Researcher: A tryptophan sits among leucines and acidic residues on the strands of our target, ribosomal silencing factor RsfS. The binder is a nanobody, numbered sequentially rather than by an antibody scheme.

Target: MDSRAKALLAARAADEKKAKDVVILDIQHLTPLCDYFVIASGNSGIQVRAIAEAVEGRLAEAGFSLDHREGKNDAGWMLLDYGDVVIHIFIEERRAFYDLERLWGDAKRIETGFA

Starting binder: EVQLVESGGGVVQPGGSLRLSCAASGFTFSDYVMYWYRQAAGIERELIASITSSGRTIYVDSVKGRFTISRDNSENTMYLQMNSLRAEDTGLYYCAASTREIYYLSPDPSKYYWGQGTLVTVSS

Predicted structure:
């Protein structure tokens, strides 16, 4: 499964767990950091953690190993780093503060196919 | 007080090898992302390699297969093993460091900690 398909799977898992405003940014030609960001919102720190756990579980079922998880000491943000795909789950206040979509405004958005 | 001190630069013939070191202090080394940059005369600094706090390595194409970045968290030291050196590798080599927050959320080299550089000259 290529990096794009991994990003779509992560986005689908987040959406199925009721994440809001799920987006995929294709950044592979903008930075060596990774190929894709998946960005989503939860209503609370508890939901953010639940969404992150659902994404991690789904990707583990597909055979993908997590490289790094971040989010200790920050109840409003969870990060799952799979190397080529990095997933960010925020409460809306944190999402607006970091504004990754503006920071990476030259990135192509990948269509997810769900509402 | 954060300090990054590079060493190991020198003069080497084409095809030769050098090993650079970056000794770090003033922060929790194992929590930081580390970088090597280089600057040739008349050119802006360019990233050549990075190593995350978890040990994942990233290289630019011009050094892949020739350079190896590594870190020893117990010694607060990062290394760059440079093999098969070419004249185009000549330049000032800088160590840099950033938090994971900068790396993941707001990457901007102006926000990194920087060393003073160590000179590598590959003489023909």
């Amino acid at each position: 499964m290529d990096s794009r398909a991994k990003a779509l799977l992560a986005a689908r898992a987040a959406d199925e767990k009721k994440a809001k405003d799920v987006v995929i940014l294709d950044i592979q030609h903008l930075t060596p950091l990774c190929d894709y960001f998946v960005i989503a919102s939860g209503n609370s720190g508890i939901q953010v953690r639940a969404i992150a756990e659902a994404v991690e579980g789904r990707l583990a079922e597909a055979g993908f190993s997590l490289d790094h998880r971040e989010g200790k000491n920050d109840a409003g943000w969870m990060l799952l780093d799979y190397g080529d795909v990095v997933i960010h789950i925020f409460i809306e206040e944190r999402r607006a503060f970091y504004d990754l979509e503006r920071l990476w405004g030259d990135a192509k958005r990948i269509e997810t196919g769900f509402a | 007080e954060v300090q990054l001190v590079e060493s190991g630069g020198g003069v080497v013939q084409p095809g030769g090898s050098l090993r650079l070191s970056c000794a770090a202090s003033g922060f929790t080394f194992s929590d930081y992302v580390m970088y090597w940059y280089r600057q040739a005369a008349g050119i802006e600094r360019e990233l050549i390699a990075s190593i995350t706090s978890s040990g994942r390595t990233i290289y630019v194409d011009s050094v892949k297969g020739r350079f190896t970045i590594s870190r020893d968290n117990s010694e607060n030291t990062m290394y760059l093993q440079m093999n098969s050196l070419r004249a185009e590798d000549t330049g000032l080599y800088y160590c840099a460091a950033s938090t994971r927050e900068i790396y993941y959320l707001s990457p901007d080299p102006s926000k990194y900690y920087w060393g003073q550089g160590t000179l590598v000259t590959v003489s023909s």

Modeller: These structures and binding effects are model predictions, so experiments might show something different.

Researcher: The first round changes R to P at position 100 and Y to F at position 103, in the binder's CDR3 loop. R100 touches target H68 and forms a salt bridge with E70, close to K72; Y103 rests on target L33. Do these mutations hurt binding?

Modeller: No, they are predicted to help greatly, and become the running best. P100 lies against target E70, and F103 keeps L33. Binder R56 trades its salt bridge with target D67 for a hydrogen bond to the G83 backbone. Proline may stiffen the loop and relieve repulsion from K72, but neither mutation can be credited alone.

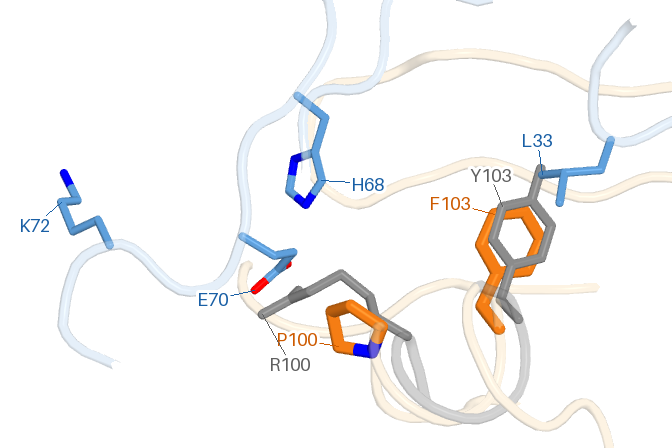
R to P at position 100 and Y to F at position 103, with old side chains gray, new ones orange, and target L33, H68, E70 and K72 blue. Only one of the repeated predictions is pictured each time, with dashes for its possible hydrogen bonds; the description keeps to bonds found in a majority of the models.

Researcher: In CDR2, I58 touches target P32. With I to A at position 58, is binding tightened or loosened?

Modeller: Much loosened, by the look of the prediction. A58 touches target L33 instead; alanine is probably too short to cover this nonpolar loop.

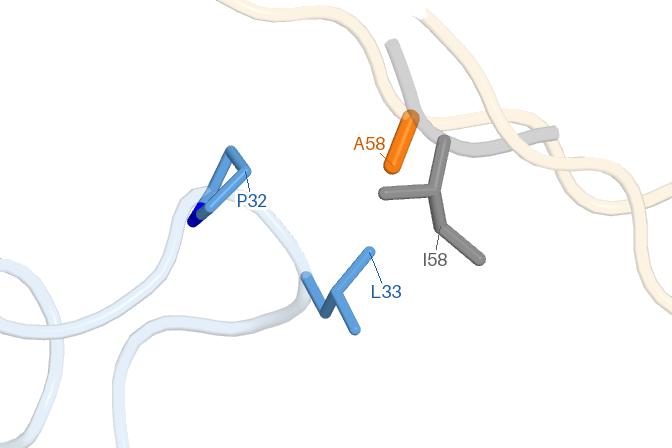
I to A at position 58, beside target P32 and L33.

Researcher: Take S to N at position 54 and E to M at position 101. S54 hydrogen-bonds to the target's D67 backbone and touches H68; E101 grazes target W77. Would binding suffer?

Modeller: Yes, predicted binding would suffer badly. N54 adds a hydrogen bond to H68, M101 only brushes target W77 and Y98, and binder R56 loses contact with D67. These contacts don't explain so large a loss.

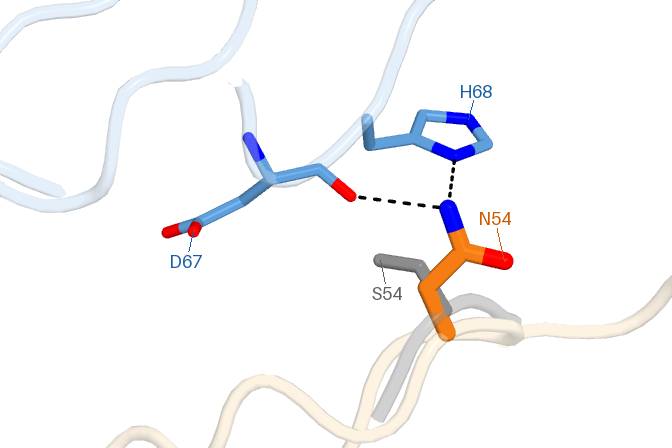
S to N at position 54, beside target D67 and H68.

Researcher: In CDR3, Y104 touches target H68, L79 and V86 and hydrogen-bonds to D81, while L105 nestles against target W77, F90 and Y98. Does Y to R at position 104, with L to I at position 105, hurt binding?

Modeller: Yes, severely in the prediction, which cannot place the binder reliably. A charge and a differently branched side chain may fit this largely nonpolar surface poorly.

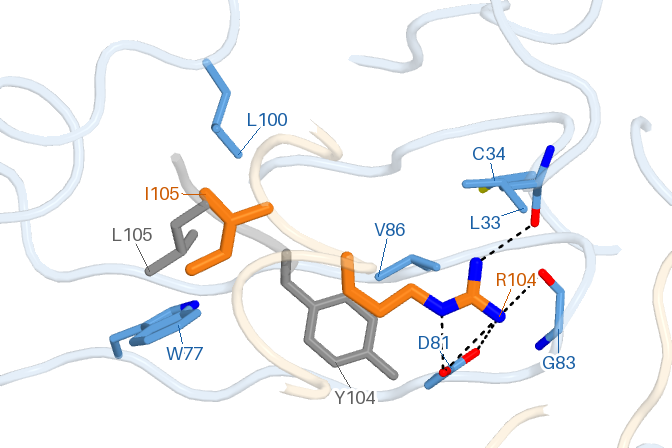
Y to R at position 104 and L to I at position 105, with target L33, W77, D81 and V86.

Researcher: Binder S98 has no steady partner, and F103 touches target L33. With S to K at position 98 and F to R at position 103, is binding tightened or loosened?

Modeller: Greatly loosened, as modelled, and the bound position is uncertain. Arginine may be a poor partner for leucine, though the lysine could also contribute.

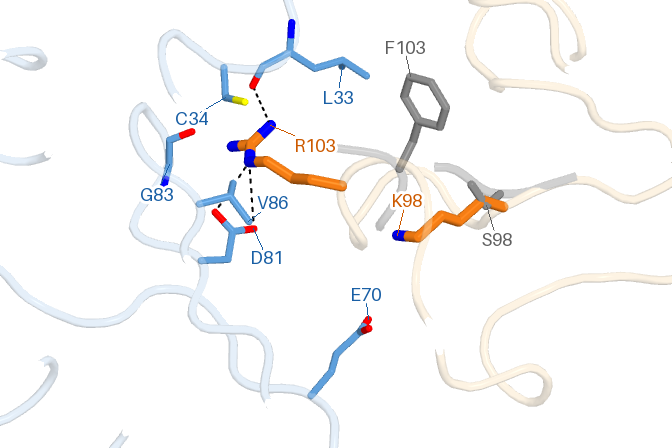
S to K at position 98 and F to R at position 103, with the old binder overlaid on the new pose, near target L33, E70 and D81.

Researcher: In CDR2, R56 forms a salt bridge with target D81, touches D67 and hydrogen-bonds to the L33 and G83 backbones. If we changed R to I at position 56, would binding suffer?

Modeller: Yes, a large loss is expected, with no dependable placement. Isoleucine offers neither charge nor side-chain hydrogen bonds, suggesting that arginine anchors the binder here.

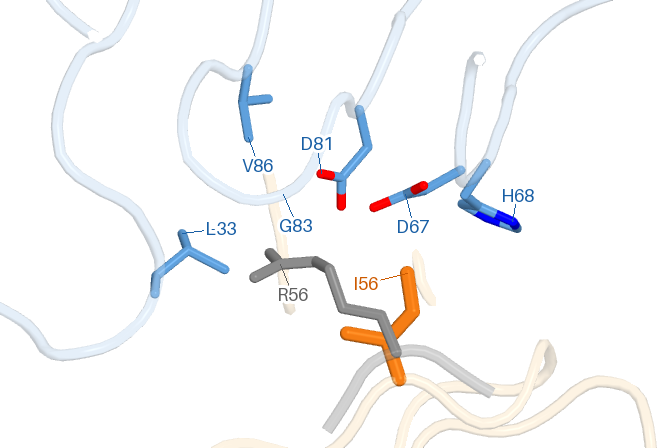
R to I at position 56, near target L33, D67, D81 and G83.

Researcher: In CDR3, E101 only skims target W77. Does E to F at position 101 hurt binding?

Modeller: Yes, it hurts predicted binding a great deal. F101 gains contact with target Y98, so the contacts leave the loss unexplained.

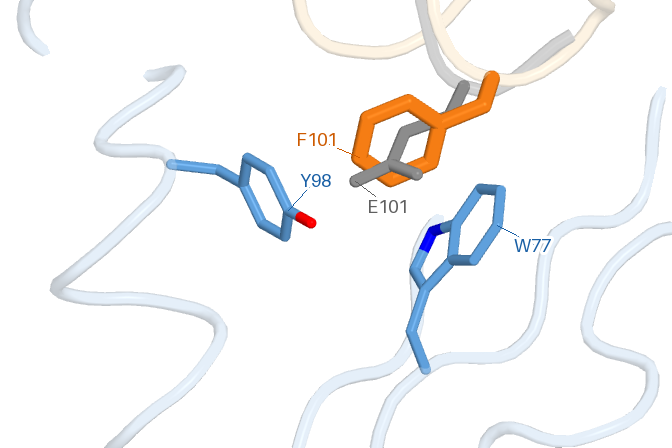
E to F at position 101, beside target W77 and Y98.

Researcher: Binder S53 grazes target H68, while R56 holds target D81 and the nearby backbone. With S to V at position 53 and R to N at position 56, is binding tightened or loosened?

Modeller: Much loosened, the prediction suggests. V53 rests on H68, but N56 scarcely reaches target D67 and G83. Short, neutral asparagine probably cannot replace arginine's bonds; valine's own effect is unknown.

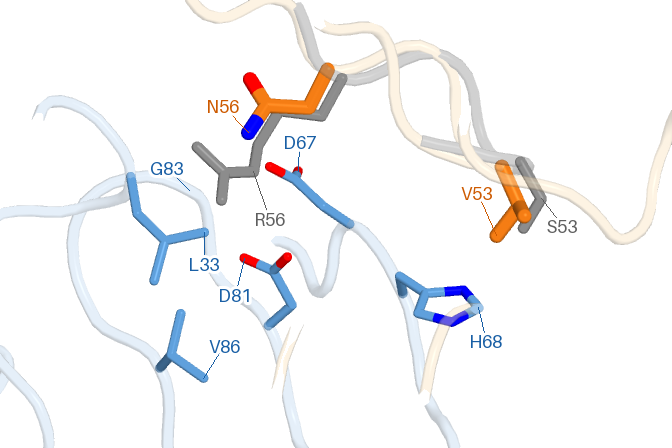
S to V at position 53 and R to N at position 56, near target D67, H68, D81 and G83.

Researcher: Consider S to A at position 98, which lacks a steady contact, and F to Y at position 103, which touches target L33. Would binding suffer?

Modeller: Yes, computed binding would suffer. A98 stays unengaged and Y103 keeps L33. Binder P107 gains target L103, but binder R56 loses its D67 contact and G83 hydrogen bond. That disturbance may matter, and either mutation could cause it.

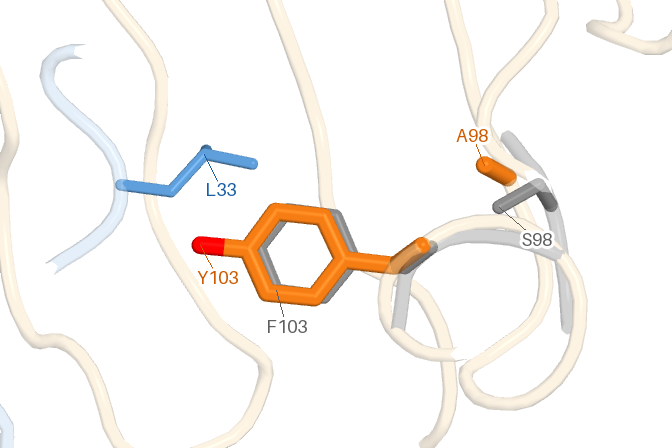
S to A at position 98 and F to Y at position 103, with target L33.

Researcher: Binder R56 links target D81 with the L33 and G83 backbones, and E101 brushes target W77. Does R to K at position 56, with E to Y at position 101, hurt binding?

Modeller: Yes, predicted binding falls sharply. K56 only grazes L33 and G83, and Y101 hardly meets target E70. Charge alone may not replace arginine's forked set of hydrogen-bond donors, although the tyrosine could share the blame.

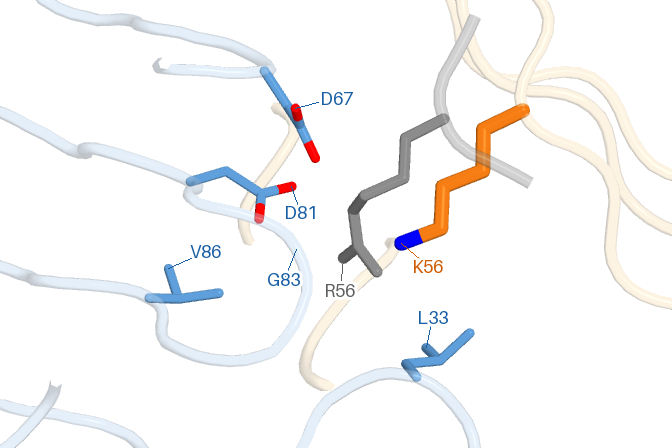
R to K at position 56, near target L33, D81 and G83.

Researcher: Binder S54 bonds to the target's D67 backbone and touches H68. With S to G at position 54, is binding tightened or loosened?

Modeller: Tightened, by the look of the prediction, so G54 joins the running best. It only skims those residues, but binder T52 now touches H68, S53 hydrogen-bonds to target E70, and binder Y104 hydrogen-bonds to H68. Glycine's small size and flexibility may let its neighbours settle better.

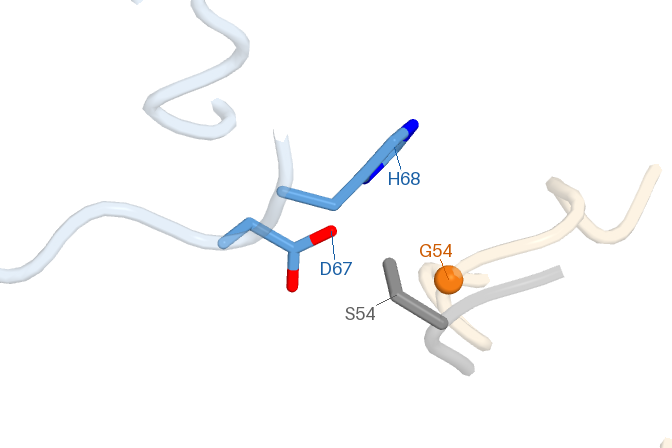
S to G at position 54, beside target D67 and H68.

Researcher: Binder S53 now bonds to target E70, which P100 also touches. If we changed S to Y at position 53 and P to S at position 100, would binding suffer?

Modeller: Yes, heavily, and no trustworthy arrangement emerges from that prediction. Tyrosine may crowd E70, while serine may slacken CDR3.

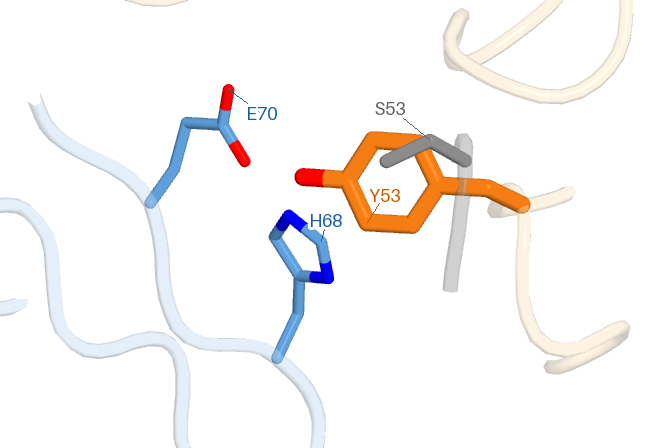
S to Y at position 53, near target H68 and E70.

Researcher: Binder E101 now rests on target W77. Y104 touches target L33, L79 and V86 and hydrogen-bonds to H68 and D81. Does E to F at position 101, with Y to F at position 104, hurt binding?

Modeller: Yes, modelled binding is far weaker, and the placement is doubtful. F104 lacks the hydroxyl for those bonds, but F101 fares badly alone in an earlier round, so both may contribute.

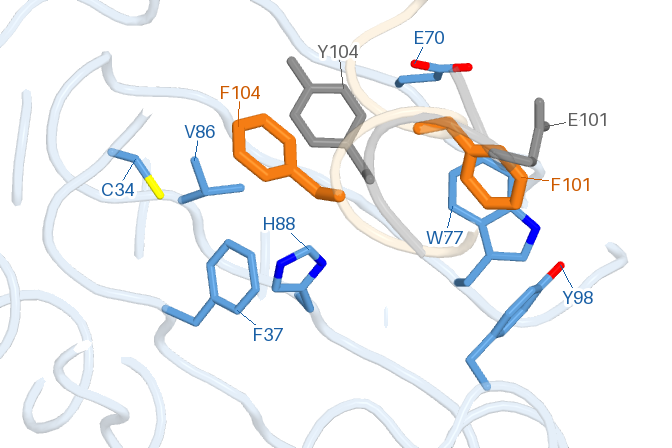
E to F at position 101 and Y to F at position 104, with target E70, W77, V86 and Y98.

Researcher: Binder I58 covers target P32 and L33, and P100 meets target E70. With I to A at position 58 and P to L at position 100, is binding tightened or loosened?

Modeller: Greatly loosened, as computed. A58 keeps only L33, and the new leucine just grazes E70. Binder L47 and V60 reach P32, but T52 loses its contact, and S53 and R56 each lose a hydrogen bond. The binder seems to shift unfavorably.

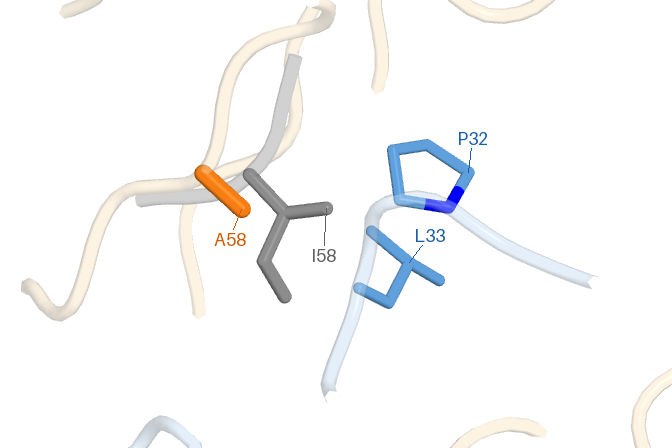
I to A at position 58, beside target P32 and L33.

Researcher: Binder T52 touches target H68, and L105 sits among target W77, F90, Y98 and L100. With T to Y at position 52 and L to Y at position 105, would binding suffer?

Modeller: Yes, a steep drop is predicted, without a reliable bound structure. Either ring may be too bulky for its space.

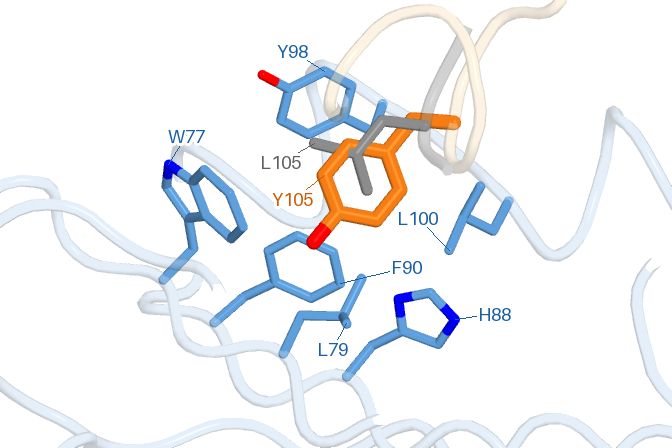
L to Y at position 105, among target W77, F90, Y98 and L100.

Researcher: Does L to W at position 105 alone, in that same nonpolar cluster, hurt binding?

Modeller: Yes, it is expected to hurt badly, and the binder's position becomes unclear. The pocket probably fits leucine too closely to accept tryptophan.

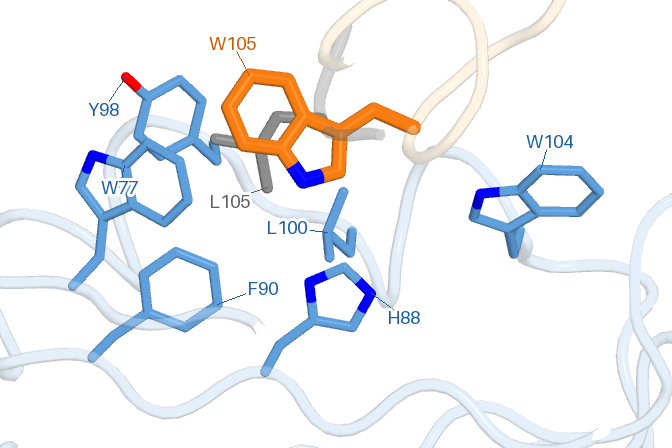
L to W at position 105, among target W77, F90, Y98 and L100.

Researcher: Binder G54 skims target D67 and H68, and Y104 bonds to target H68 and D81. With G to P at position 54 and Y to F at position 104, is binding tightened or loosened?

Modeller: Loosened, going by the prediction. P54 touches H68, and F104 keeps target L33, L79 and V86, but both hydrogen bonds vanish, as does binder S53's bond to E70. The hydroxyl probably matters, though proline may also distort CDR2.

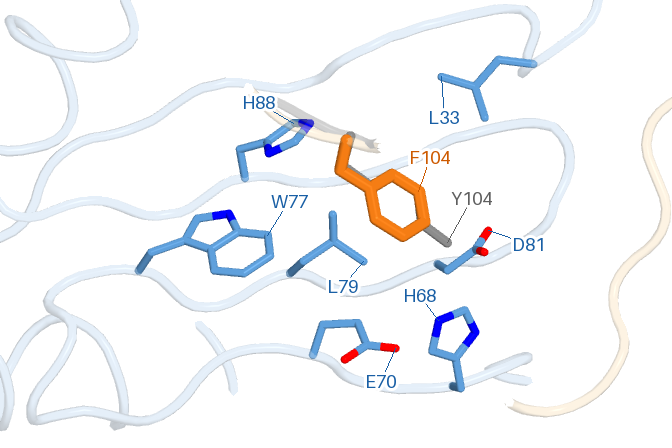
Y to F at position 104, near target L33, H68, L79 and D81.

Researcher: Which design is best overall?

Modeller: The one carrying S to G at position 54, R to P at position 100 and Y to F at position 103. It is predicted to bind far better than the starting binder, with a confidently modelled interface.

Final binder: EVQLVESGGGVVQPGGSLRLSCAASGFTFSDYVMYWYRQAAGIERELIASITSGGRTIYVDSVKGRFTISRDNSENTMYLQMNSLRAEDTGLYYCAASTPEIFYLSPDPSKYYWGQGTLVTVSS

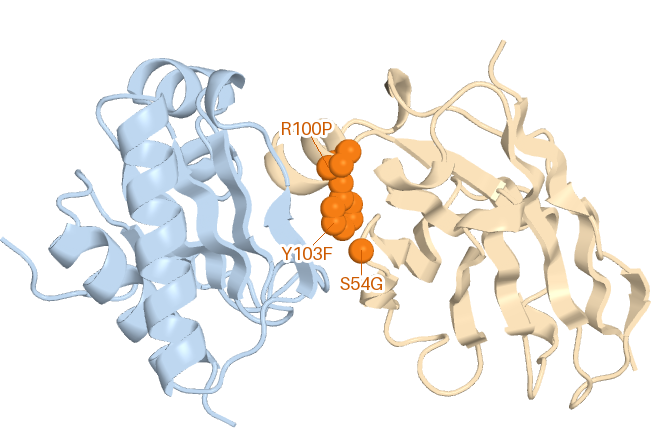
The final complex, with the target pale blue, the binder pale orange, and mutated positions 54, 100 and 103 as orange spheres.

Researcher: What does this target want from a binder?

Modeller: The predictions favor arginine at binder position 56 for target D81 and the nearby backbone, tyrosine at 104 to cover the strands while bonding to H68 and D81, and leucine at 105 for the pocket beside target W77. Nonpolar I58 and F103 on the binder suit the target's P32 and L33 loop. Around target H68 and E70, they favor the binder's compact T52, S53, G54 and P100, with E101 kept beside W77.

They disfavor replacing R56, shortening I58, or putting large rings at 101 or 105. Paired mutations also caution against removing the Y104 hydroxyl or placing arginine at 103 or 104. An added contact is worth judging by what happens to the contacts around it.